The target is a head-tail adaptor protein from Pasteurellaceae.

Target sequence: MQSFPFQSSFRKTYKLLVRTEGQYIKGKWVNGEEVEQEFTASIQPLNTREMDRLSSMMQGRHIASAVKIYTNFRLDVAGENQTNGAIVLFEGERYEVVARSTYHSGVIEHHRYVAQRVK

Starting minibinder: PSPKERERMLDAIIAQTEFQIQSTLFALEASGSRRVRRRLRRRLRRLYRQLARENAAADAVEAQQ

Folding the sequences together gives this model.
């Protein structure tokens, strides 16, 4: 008999970093400041098979760690519309969103993202 | 079909199952009806059993490589 699902799959509040618009000062580009915003999501580490698949998609590049993110919120994906990916804070580390996937939702629509650790 | 091709197919099936699990959890969090929540919990149990079978199948294919 299947017991109640694991609590780690439920939605929690996490922080999202958004960079304000940068500007030119004396002809040199100066990045805007990072601002924290809250959002709700289920964030889970990728397993070994998922990591191998991500590494293959990144042409064999080493990936220290990555997470999958399920959320109704729209997150910027690195490379789309020439923008940087959203930065999500998870377990004290920064993760940049690098992919969005679409599957049959079944009951409630949401998004699945993959984010890899940066810095 | 090679073992790597079978593994990729199973990975896609597993991802679809995990996506539906998450959709069901979100619906369970949003539902106020006892009858609807009971139905969603039954669906969730079925999906977790399905995921366990799919993971076992993927593990079996990986072991053949």
């Amino acid at each position: 008999m299947q017991s109640f699902p694991f609590q780690s799959s439920f939605r929690k509040t996490y922080k999202l970093l958004v960079r304000t618009e940068g500007q030119y000062i004396k002809g040199k580009w100066v990045n805007g400041e990072e601002v924290e915003q809250e959002f709700t999501a289920s964030i889970q580490p990728l397993n070994t098979r998922e990591m191998d698949r991500l590494s293959s998609m990144m042409q064999g590049r080493h990936i220290a760690s990555a997470v999958k993110i399920y959320t109704n919120f729209r997150l910027d994906v690195a490379g789309e519309n020439q923008t940087n990916g959203a930065i999500v804070l998870f377990e004290g580390e920064r993760y940049e969103v690098v992919a969005r996937s679409t599957y049959h939702s079944g009951v409630i629509e949401h998004h699945r993202y993959v984010a890899q650790r940066v810095k | 079909p090679s073992p790597k091709e079978r593994e990729r197919m199973l990975d896609a099936i597993i991802a679809q199952t995990e996506f539906q699990i998450q959709s069901t959890l979100f619906a369970l969090e949003a539902s106020g009806s006892r009858r609807v929540r009971r139905r969603l919990r039954r669906r969730l149990r079925r999906l977790y059993r399905q995921l366990a079978r799919e993971n076992a199948a993927a593990d079996a294919v990986e072991a053949q490589q």

Every structure and outcome here is a computational prediction, not a measurement.

Problem: What happens when the binder's first helix takes Glu7 to Asp, Phe19 to Gly and Gln22 to Tyr?

Solution: Predicted binding improves, and this mutant becomes the incumbent, the design that subsequent mutations build on and must beat. Gly19 gives up phenylalanine's broad packing, and the pose shifts. Tyr22 trades glutamine's hydrogen bonds for new ones to the target's Asn72 and lies against its Arg11, Tyr70 and His110. Position 7 stays peripheral. The new ring may compensate for the lost one, but the effects cannot be separated.

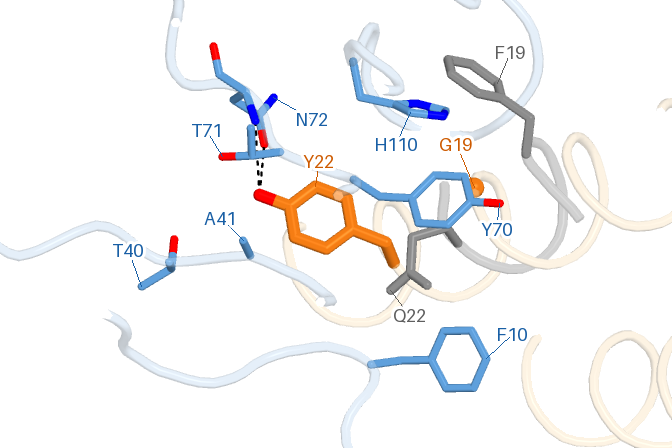
Gln22 to Tyr and Phe19 to Gly, with old side chains gray, new ones orange, and target residues including Tyr70, Asn72 and His110 blue. In every panel, a dashed line is a polar contact in that particular model; only those that persist from model to model count as bonds in the text.

Problem: What about Ala15 to Glu, Ser23 to Thr, Leu25 to Gln and Phe26 to Val?

Solution: The set is predicted to be helpful and is kept. Alanine only rested against the target's Arg112, whereas Glu15 forms salt bridges with its Arg53 and Arg112 and a hydrogen bond with its Tyr103. The other three keep similar neighbors, so charge pairing is a plausible, unproven explanation.

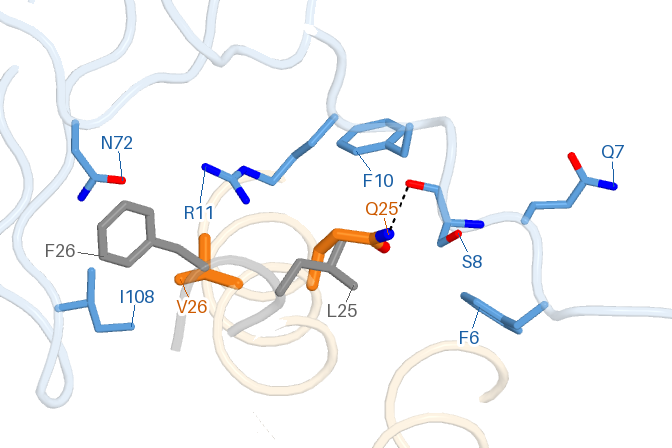
Leu25 to Gln and Phe26 to Val, with target Phe10, Arg11 and Ile108.

Problem: Does Arg8 to Trp make a difference?

Solution: Predicted binding is unchanged, so the incumbent stays. Arginine had no stable partner on the target, and tryptophan only grazes target Arg53.

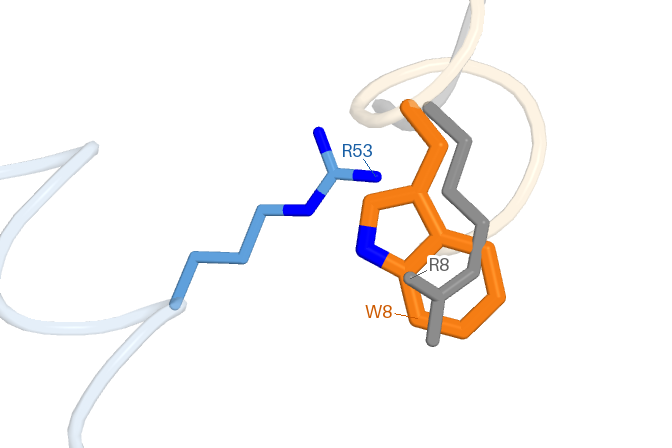
Arg8 to Trp, with target Arg53.

Problem: How do Ile14 to Trp, Tyr22 to Glu and Leu44 to Ile fare?

Solution: They are predicted to be very harmful and are dropped. The mutant cannot be placed reliably on the target, so its contacts are unknown. Ile14 and Leu44 had little or no contact, making the loss of Tyr22 the leading suspect.

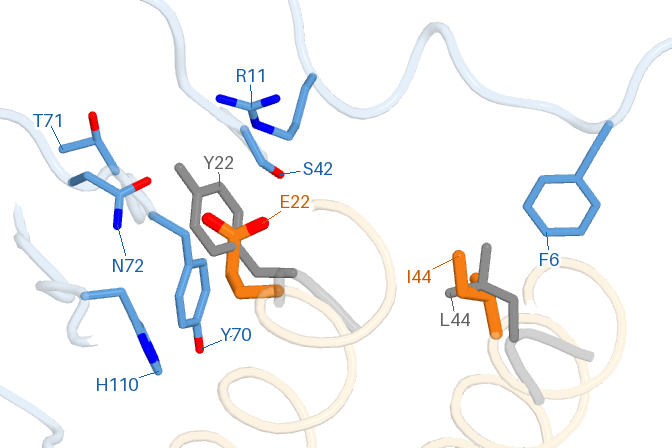
Tyr22 to Glu and Leu44 to Ile, overlaid on the incumbent's pose, with target Phe6, Tyr70 and Asn72.

Problem: What does Asp11 to Glu do?

Solution: This mutation is predicted to be helpful and joins the incumbent. Aspartate paired with target Arg53, while glutamate also reaches target Arg49. The longer reach probably helps, despite bringing the charge near target Glu50.

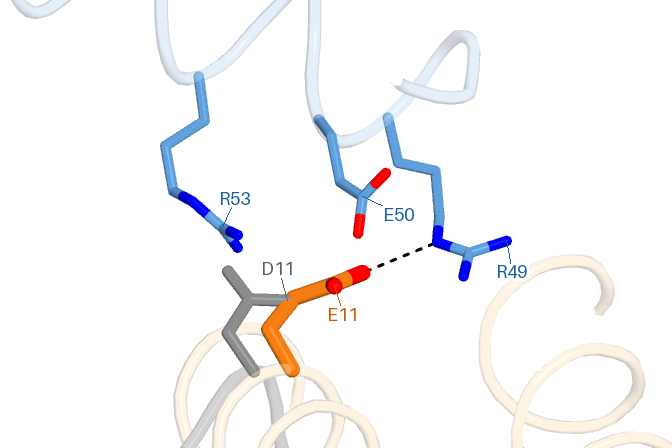
Asp11 to Glu, with target Arg49, Glu50 and Arg53.

Problem: On the binder's second helix, what comes of Arg45 to Val?

Solution: It is predicted to be harmless, but is not adopted. Valine meets target Phe4 where arginine had no lasting contact, apparently adding little.

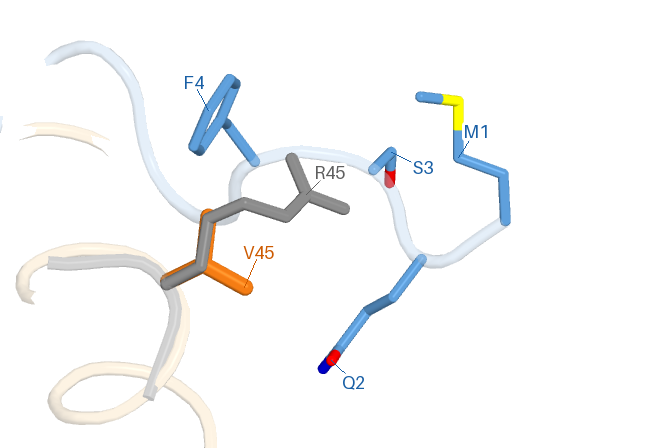
Arg45 to Val, with target Met1 through Phe4.

Problem: What follows from Ile14 to Glu, Gly19 to Thr, Tyr22 to Asn and Ala58 to Lys?

Solution: Predicted binding is sharply reduced, and the incumbent stands. No dependable pose emerges. Removing the Tyr22 ring or crowding position 19 could be responsible, as could placing lysine where Ala58 touched the target's positive Arg49.

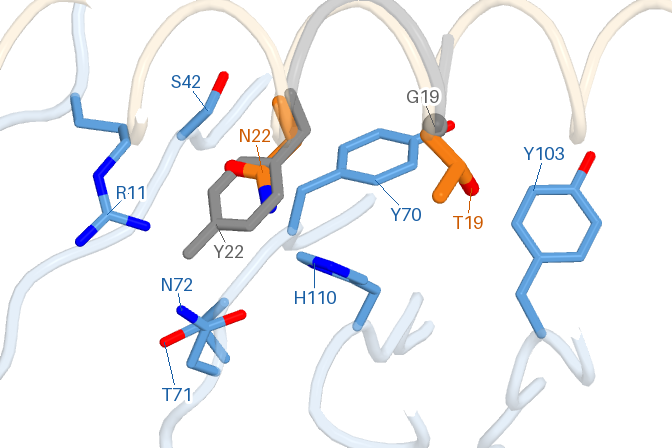
Tyr22 to Asn and Gly19 to Thr, with target Tyr70, Asn72 and His110.

Problem: And Ile14 to Ala, Arg45 to Tyr and Asp59 to Tyr?

Solution: This mutant is discarded, with predicted binding greatly reduced. Neither Ala14 nor Tyr45 holds a target contact. Tyr59 still touches target Arg49 but loses aspartate's salt bridge to it. That loss may matter most, although binder Asp7 gains a bridge to target Arg53.

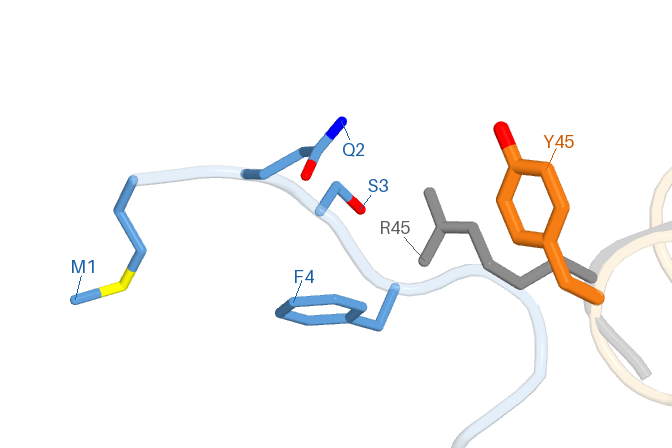
Arg45 to Tyr, with target Met1 through Phe4.

Problem: Where do Glu11 to Asp, Gln25 to Leu and Tyr48 to Phe lead?

Solution: Together they are predicted to be harmful and are not kept. Asp11 undoes an earlier gain, losing target Arg49. Leu25 and Phe48 pack against the target but cannot make their predecessors' hydrogen bonds to its Ser9. Any of these polar losses could contribute.

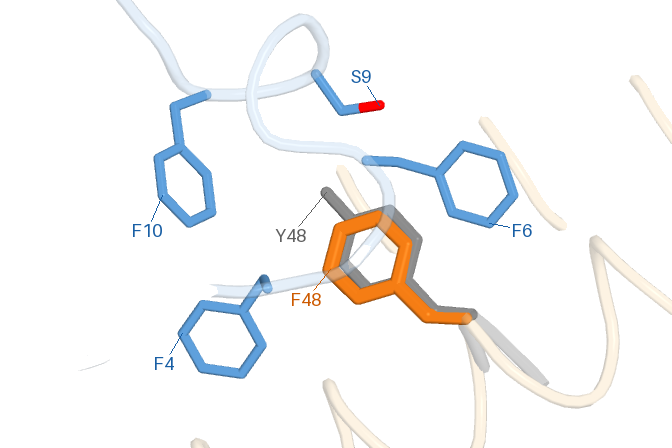
Tyr48 to Phe, with target Phe4, Phe6, Ser9 and Phe10.

Problem: How does the binder take Glu18 to Met, Gly19 to Tyr and Val26 to Pro?

Solution: Predicted binding is severely reduced, so none is retained. The mutant has no trustworthy pose. Methionine cannot reproduce Glu18's salt bridge to target Lys68, tyrosine may crowd position 19, and proline tends to break helices.

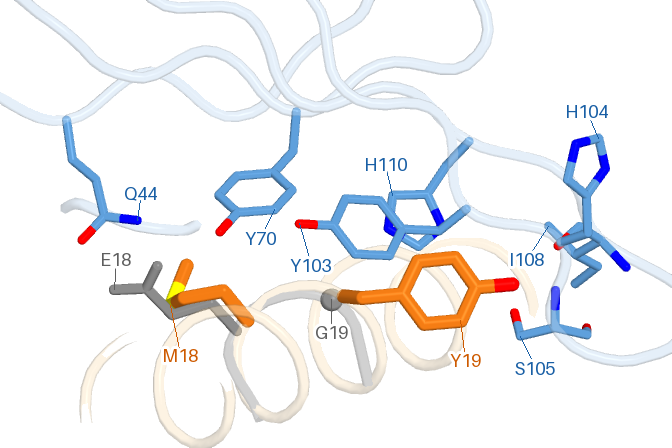
Glu18 to Met and Gly19 to Tyr, overlaid on the incumbent's pose, with target Tyr70, Tyr103 and His110.

Problem: What does Glu18 to Ala do alone?

Solution: It is predicted to be very harmful, and Glu18 stays. Alanine still touches target Tyr70 but loses the hydrogen bond to it and the salt bridge to target Lys68. Those bonds appear to outweigh any repulsion from target Glu50 nearby.

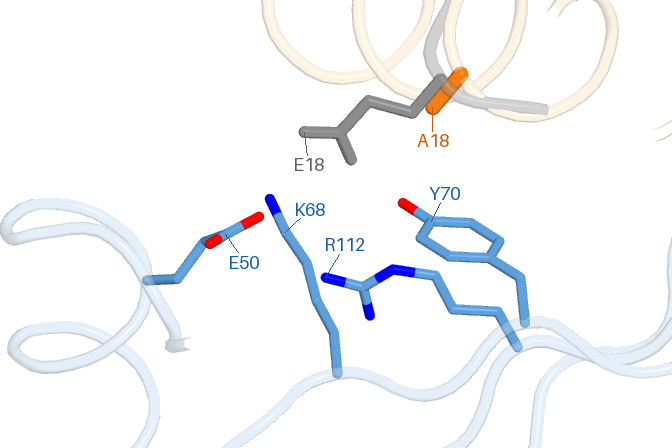
Glu18 to Ala, with target Glu50, Lys68 and Tyr70.

Problem: What is the effect of Gly19 to Asp, Gln25 to Ser and Arg45 to Val?

Solution: Predicted binding is much reduced, and the mutant is set aside. Asp19 gains a hydrogen bond to target His110, but binder Tyr22 and Thr23 lose packing against target Asn72 and Ile108, respectively. Ser25 loses glutamine's bond to target Ser9. Since Val45 alone looked harmless, suspicion falls on positions 19 and 25.

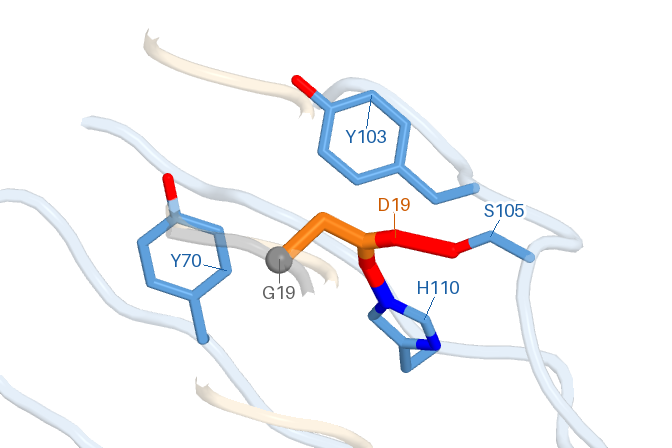
Gly19 to Asp, with target Tyr70, Tyr103 and His110.

Problem: How does Glu62 to His fare?

Solution: Predicted binding is improved, giving a new incumbent. Glutamate sat near the target's Asp52, another negative charge. Histidine hydrogen-bonds to it while staying against target Arg49, probably turning repulsion into attraction.

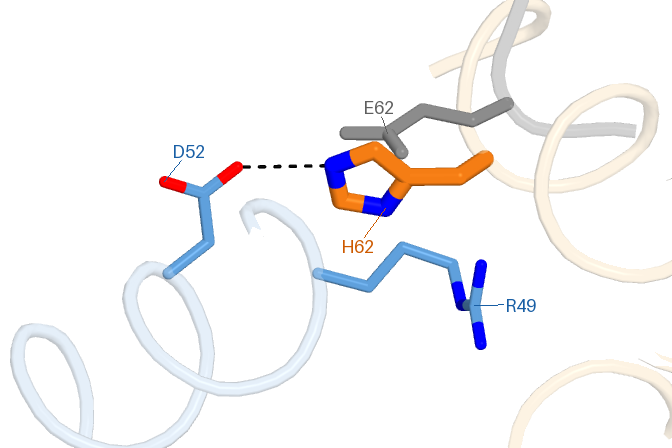
Glu62 to His, with target Arg49 and Asp52.

Problem: What happens with Glu11 to Gln?

Solution: The swap is predicted to be harmless, and the incumbent keeps Glu11. A hydrogen bond to target Glu50 replaces the salt bridge to target Arg53. Alongside the aspartate result, this suggests that length matters more here than charge.

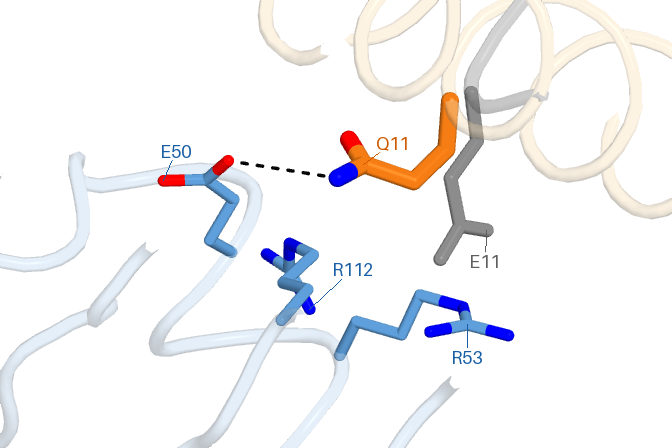
Glu11 to Gln, with target Glu50, Arg53 and Arg112.

Problem: What about Glu18 to Met by itself?

Solution: It is predicted to be strongly harmful and is rejected. Methionine nestles against the target's Phe10 and Tyr70 but, like alanine, forfeits the polar bonds to its Lys68 and Tyr70. Extra hydrophobic contact seems a poor substitute.

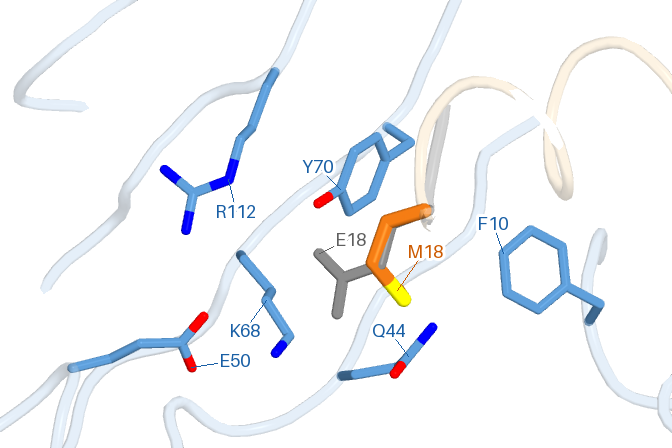
Glu18 to Met, with target Phe10, Lys68 and Tyr70.

Problem: What comes of Glu29 to Asp?

Solution: Predicted binding is unchanged, and Glu29 remains. Aspartate loses packing against target Arg11 but preserves the salt bridge, which may be all this position needs.

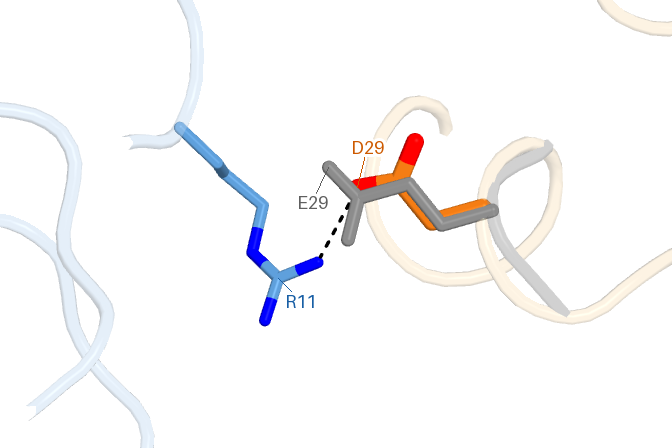
Glu29 to Asp, with target Arg11.

Problem: How do Tyr22 to Glu, Gln25 to Ala and Arg45 to His turn out?

Solution: The trio is predicted to be very harmful, leaving the incumbent in place. Glu22 still touches the target's Arg11 and Tyr70 but loses its Thr71, Asn72 and His110. Ala25 drops the bond to target Ser9, and His45 only brushes target Phe4, where arginine now packs. Every mutant that replaces Tyr22 fares badly, though none tests it alone.

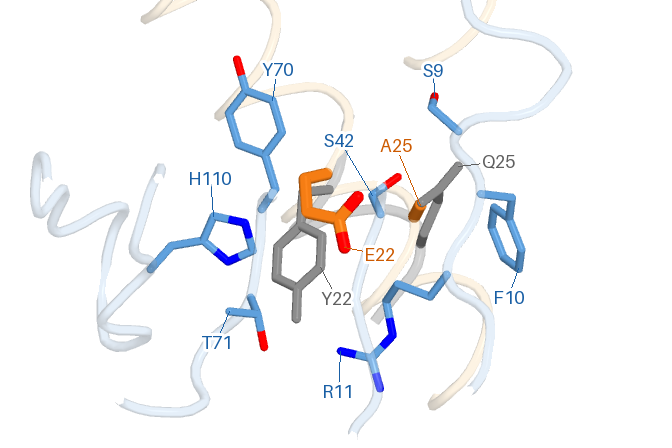
Tyr22 to Glu and Gln25 to Ala, with target Ser9, Arg11 and Tyr70.

The best design is the incumbent that gained His62, with predicted binding greatly improved over the start. It also carries Asp7, Glu11, Glu15, Gly19, Tyr22, Thr23, Gln25 and Val26.

Final sequence: PSPKERDRMLEAIIEQTEGQIYTTQVALEASGSRRVRRRLRRRLRRLYRQLARENAAADAVHAQQ

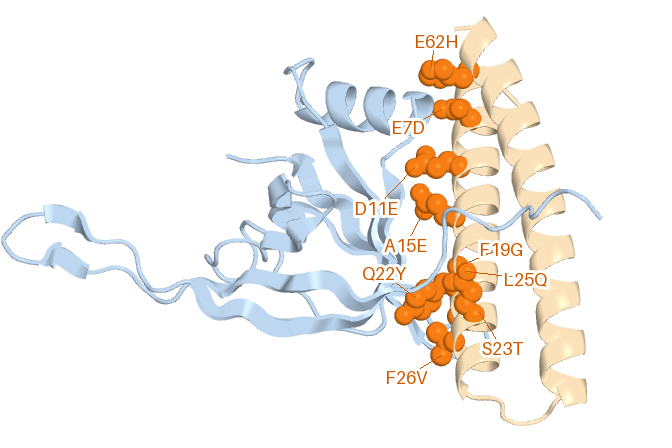
The final complex, with the target pale blue, the binder pale orange, and side chains that differ from the start as orange spheres.

On the binder's first helix, the predictions favor glutamate at 18, bonded to target Lys68 and Tyr70. They also favor tyrosine at 22, reaching target Asn72, with glycine at 19, glutamate at 15 facing target Arg112, and glutamine at 25 bonded to target Ser9, although that evidence comes from combined mutations. Position 11 suits a long polar side chain, and 29 accepts either acid opposite target Arg11.

On the second helix, they favor histidine at 62 beside target Asp52 and, less certainly, aspartate at 59 for target Arg49 and tyrosine at 48 for target Ser9. They argue against a nonpolar residue at 18 or glutamate at 62, and probably against enlarging Gly19 or removing the ring at 22.